The target is 4-hydroxy-tetrahydrodipicolinate reductase from Bacillota.

Target sequence: MAKHRVVMVGASGKMGRQIIKGLSQYEDMQIVGAVDVNHVGSDAGVLAGIPPLGVAVSDNLAQVLEETSPDVVIDFTFYEAARKNIPIALQHSVAVVAGTTGLSDEDLVGFARLAEQHNTSMFLAPNFSMGAVLMMKFAREAAKYYNQSEIIEYHNDRKVDSPSGTAIATARKMQREQQGGNEAAQNKAADPPARGGDFYGTRIHSVRLLSLVAHQEVLFAGVGELLTIRHDSFSRESFIPGIALAVRKVPTWKGLKVGLEEILD

Starting binder: MVIHIRQIKIPLKGGKFLEIFQIKREGEPPKYVLYVSEKDEKELEEKPAYASLDELEEVVDALFKKYGANDSDKIKFLID

Every structure and binding outcome here is a computed prediction, and none has been measured.

The first design, V2I/E28V/Y35A, is predicted to bind worse than the starting binder, which remains the template for further edits. In the template, V2 rests against the target's E261 and E262, E28 grazes its R172, and Y35 covers its V109 and R113. The variant cannot be placed reliably on the target. Losing the Y35 ring is a plausible cause, but the three edits are not tested separately.

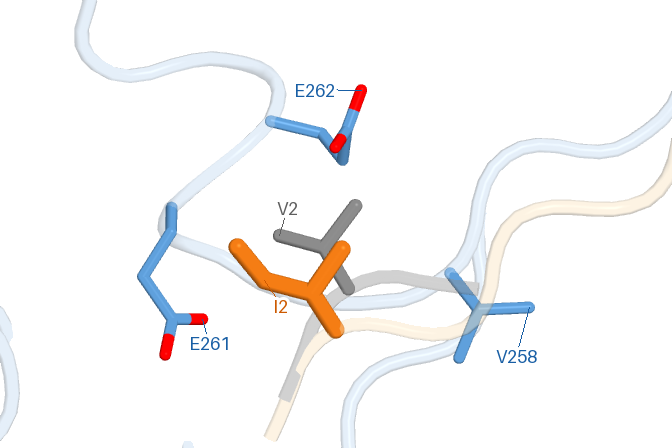
V2I beside the target's V258, E261 and E262, with the old side chain in gray, the new one in orange and target residues in blue. In every panel, a dashed line is a polar contact in that particular model; only those that persist from model to model count as bonds in the text.

Swapping in Q7R is expected to leave binding about the same. On the binder's first strand, a hydrogen bond to the target's E116 becomes a salt bridge. Pairing charges may gain little when both have to give up water, and the template keeps Q7.

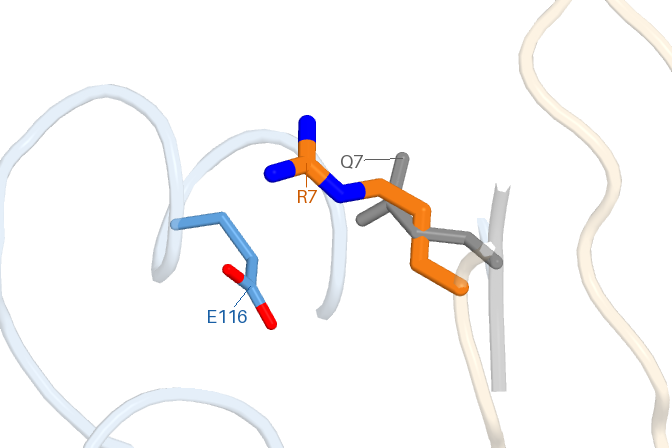
Q7R and the target's E116.

V33F pushes predicted binding upward. On the third strand, valine reaches only the target's V109, while phenylalanine also lies against D105 and E106 on the same helix. The binder's I5 and I23 pick up contacts with the target's A112 and L108, respectively. The extra buried surface seems to outweigh the loss of hydrogen bonds to its V258, Q117 and E106, and this design becomes the template.

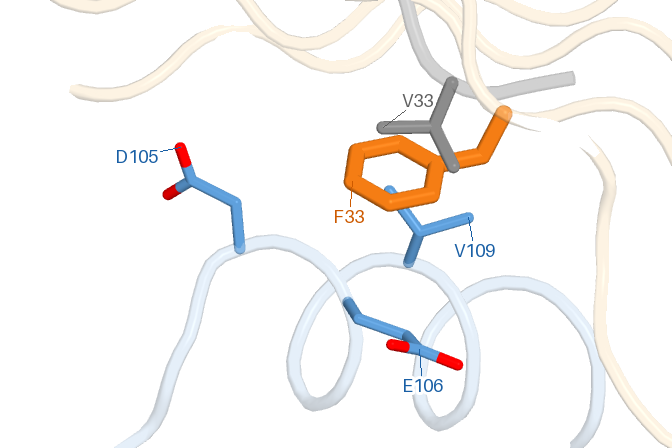
V33F with the target's D105, E106 and V109.

The R25A/S37Y/E43M variant's modelled grip is far looser than the template's. Y37 gains a hydrogen bond to the target's R113, but the loop edits remove two salt bridges, from R25 to the target's D105 and from E43 to R113. The binder's E19 loses its bridge to R113 too. That much lost charge pairing probably explains why the design falls behind.

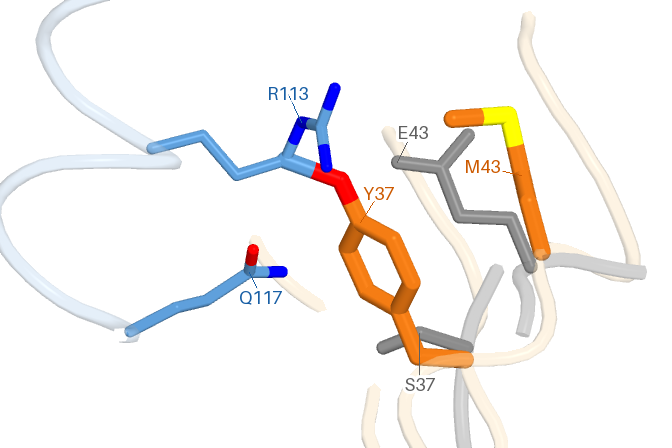
S37Y and E43M near the target's R113 and Q117.

With Q7L/S37T/E43V included, the binder is predicted to underperform the template. Positions 7 and 37 only brush the target, before and after. The clearest change is at 43, where valine cannot replace glutamate's salt bridge to the target's R113. That loss is a likely contributor, and the edits are dropped.

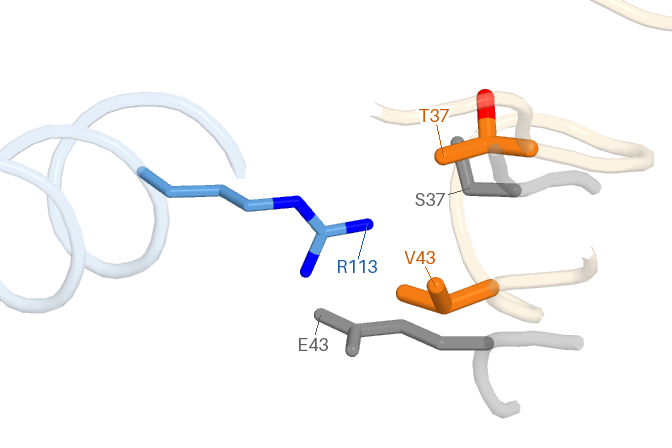
E43V and S37T beside the target's R113.

For I3P/F21Y/D54E, the predicted effect on binding is favorable. P3 keeps isoleucine's contact with the target's V258, Y21 keeps phenylalanine's with V109 and R113, and position 54 stays off the interface. Elsewhere, the binder's M1 settles against the target's R172 and K173 and V2 reaches V258, while E26 loses salt bridges to K173 and R176. Proline may steady the binder's N-terminus, though no single edit can take the credit. All three join the template.

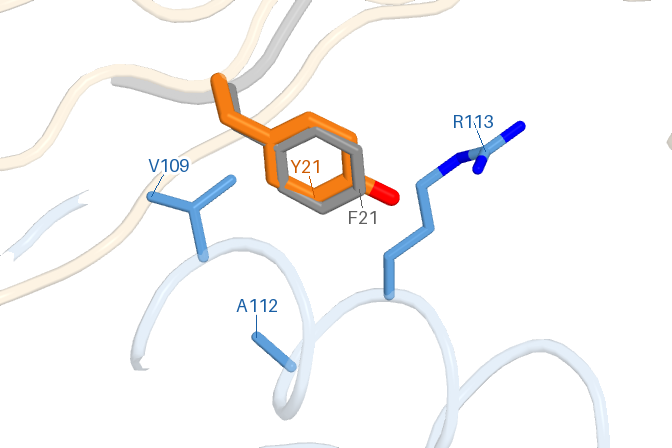
F21Y with the target's V109, A112 and R113.

Against this new template, V2Y/E19Q/F33K is predicted to bind worse. The binder shifts, and position 2 moves from the target's V258 and G259 to hydrogen-bond with the backbone of T100 through L103. Meanwhile, Q19 reduces a salt bridge with the target's R113 to a hydrogen bond, and K33 trades the ring's broad contact for a bridge to E106. The new contacts apparently fail to cover the losses, so the template stands.

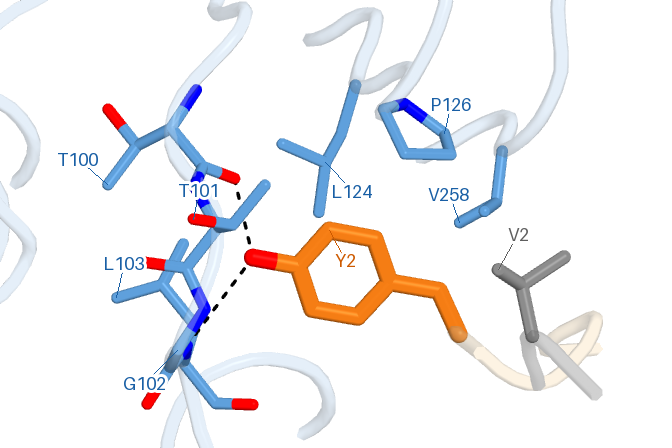
V2Y, with the old binder laid onto the new pose, among the target's T100 to L103, L124, P126 and V258.

Swapping in E19K alone is expected to make a far weaker binder. Glutamate on the second strand pairs with the target's R113, whereas lysine turns to E116, and the binder's I5 slips off the target's V109 and A112. One salt bridge evidently cannot stand in for another here, perhaps because this one puts a positive charge beside R113. E19 stays.

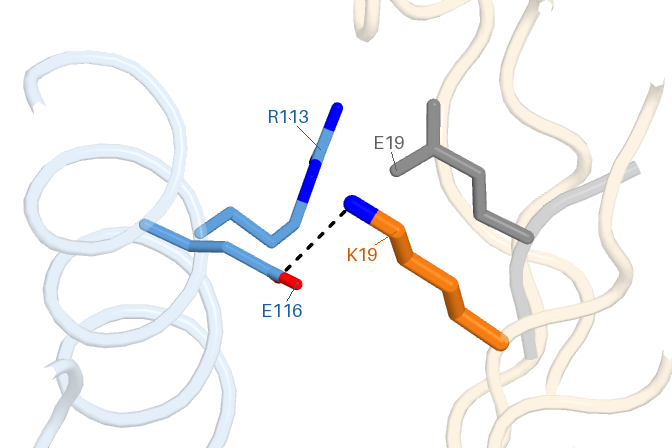
E19K with the target's R113 and E116.

H4Y/E19R/E41P sends predicted binding sharply downward. In the template, H4 touches the target's E262, E19 pairs with R113, and E41 leans on Q117. The variant has no dependable placement from which to read new contacts, and it is set aside. A positive charge at 19 fits the lysine result, although the other edits may add to the damage.

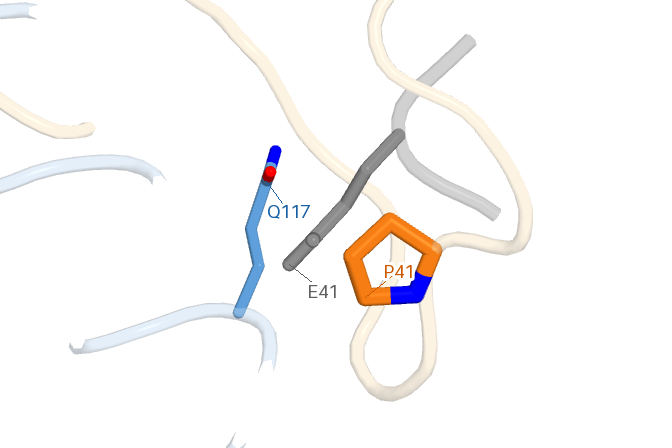
E41P next to the target's Q117.

The I23D/F33H/E43D variant's computed hold is also far looser, and its position on the target is uncertain. I23 normally sits against the target's D105 and L108, so aspartate would bring a negative charge up to an acid and a hydrophobic side chain. Histidine makes the ring at 33 more polar, and D43 has less reach toward the target's R113. Any of these could hurt, and none is kept.

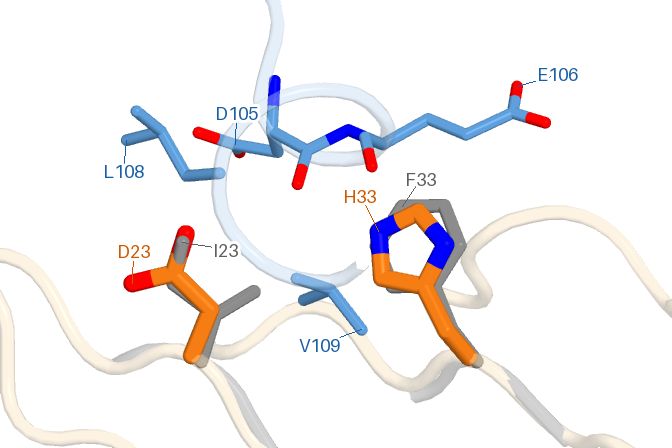
F33H and I23D, laid onto the earlier design's pose, with the target's D105, E106, L108 and V109.

With F33K as its only edit, the binder is predicted to fall far behind the template. Where phenylalanine spans the target's D105, E106 and V109, lysine just skims V109, without the E106 bridge it formed alongside V2Y/E19Q. The binder's M1 and P3 lose contacts as well. Even next to two acids, a broad nonpolar face seems to suit this spot better than a positive charge, so F33 stays.

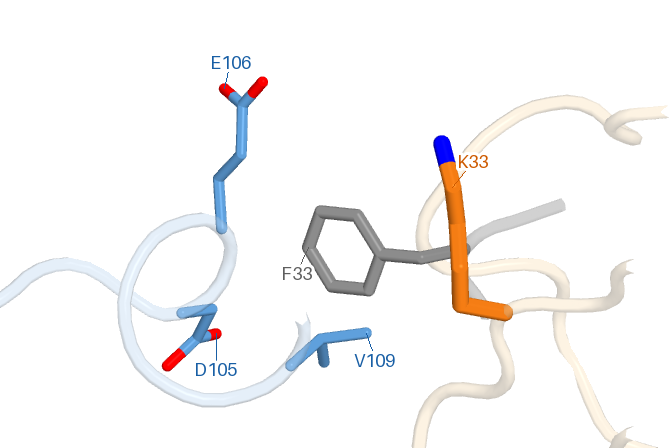
F33K with the target's D105, E106 and V109.

V2D/E19D/S52T comes out favorable for predicted binding. D2 touches the target's V258 and G259 just as valine does, and position 52 has no lasting contact either way. The shorter D19 keeps the salt bridge to the target's R113 and also nestles against that side chain. The binder's Y21 gains a hydrogen bond to R113, while E43 lies less closely against it. A better fit around the arginine may explain the gain, though the edits come as a set, and together they make the new template.

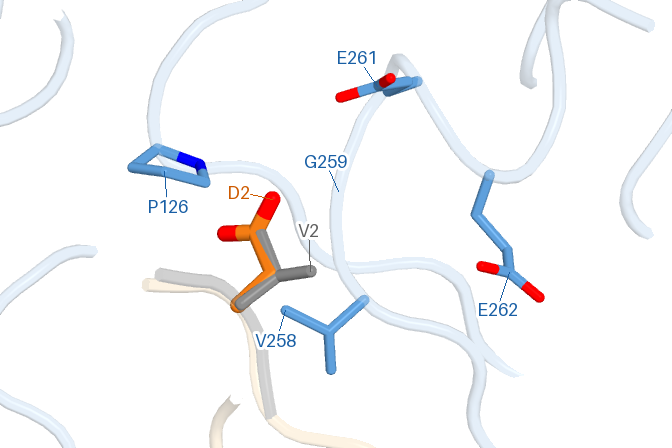
V2D near the target's P126, V258, G259, E261 and E262.

Next to that template, M1S/D40N/E43P is computed to bind worse. Serine gives up methionine's contacts with the target's R172 and K173 and only grazes R176, while N40 barely reaches Q117. P43 still touches the target's R113 but loses glutamate's salt bridge to it and hydrogen bond to Q117. The binder's D19 also lets go of R113, so the arginine loses two acidic partners, which probably contributes. The template is unchanged.

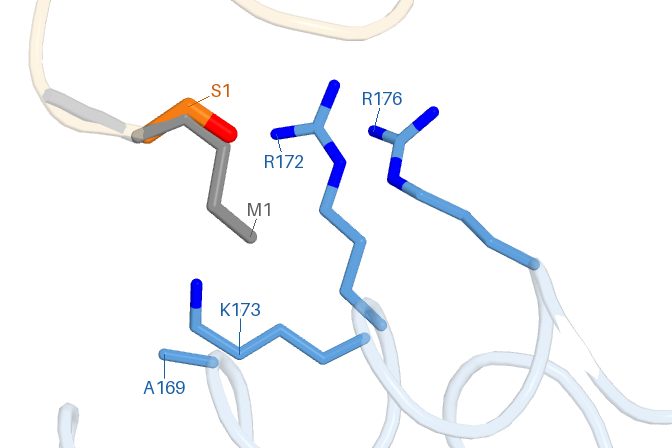
M1S with the target's A169, R172, K173 and R176.

Swapping in I23L should give a roughly equal binder, according to the prediction. Leucine keeps the second strand's contacts with the target's D105 and V109 but loses L108. The site seems to tolerate either hydrophobic shape, and I23 is retained.

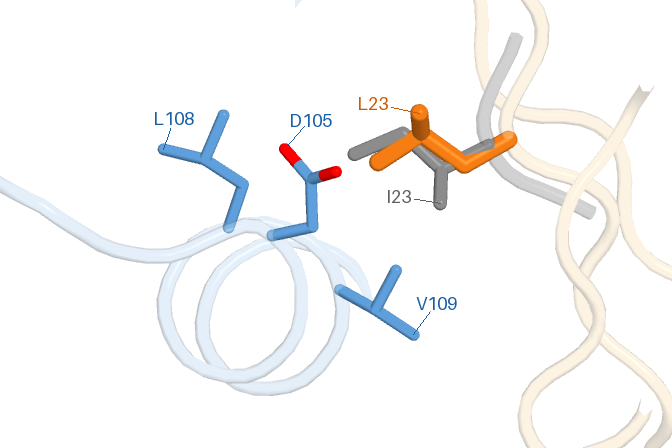
I23L with the target's D105, L108 and V109.

K47R/Y50R/D80N leaves predicted binding about where it is. K47 only brushes the target's E106 and Y50 has no stable contact, whereas both arginines form salt bridges to E106. Position 80 stays clear of the target. As with Q7R, added charge pairs bring no clear benefit, and the edits are not carried forward.

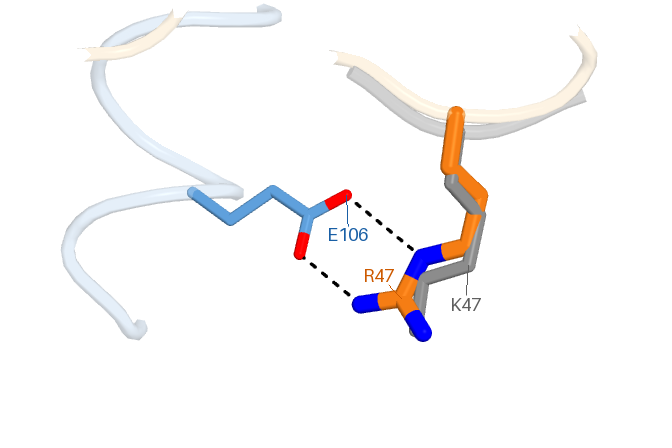
K47R and the target's E106.

The best design overall carries V2D/I3P/E19D/F21Y/V33F/S52T/D54E. It is predicted to bind far better than the starting binder, with a confidently modelled interface.

Final binder: MDPHIRQIKIPLKGGKFLDIYQIKREGEPPKYFLYVSEKDEKELEEKPAYATLEELEEVVDALFKKYGANDSDKIKFLID

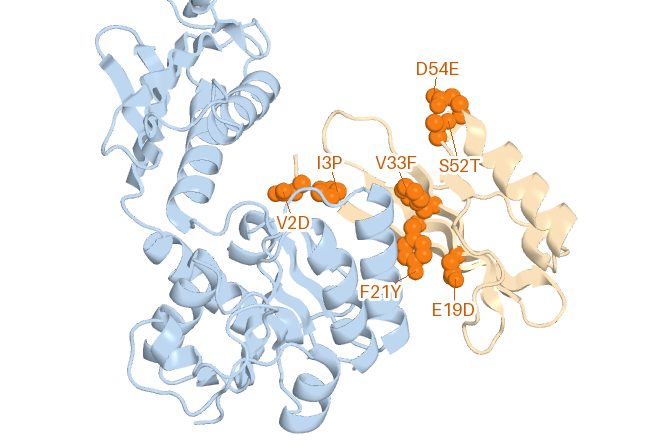
The final complex, with the target in pale blue, the binder in pale orange and side chains that differ from the start as orange spheres.

The predictions favor a binder that covers the target's L108, V109 and A112 with hydrophobic and aromatic side chains. Binder positions 5, 21, 23, 33 and 35 do that work. Phenylalanine at 33 has the clearest support, beating both valine and lysine in single edits, while isoleucine and leucine serve about equally at 23.

They also favor acids around the target's R113: aspartate or glutamate at binder position 19 and glutamate at 43, with Y21 and Y35 lying against the arginine. Around this core, the best design pairs R25 and K31 with the target's D105, E26 with R140 and R176, and E28 with R172. Its M1 rests on the target's R172 and K173, and D2 and P3 on V258, though these outer contacts are not tested individually.

The edits to avoid, by these predictions, are a positive charge at 19 and lysine at 33. Designs that replace E43, put an acid at 23, or cut R25 or Y35 to alanine also fare worse, but always alongside other edits. Extra salt bridges to the target's E106 or E116 offer no clear predicted gain.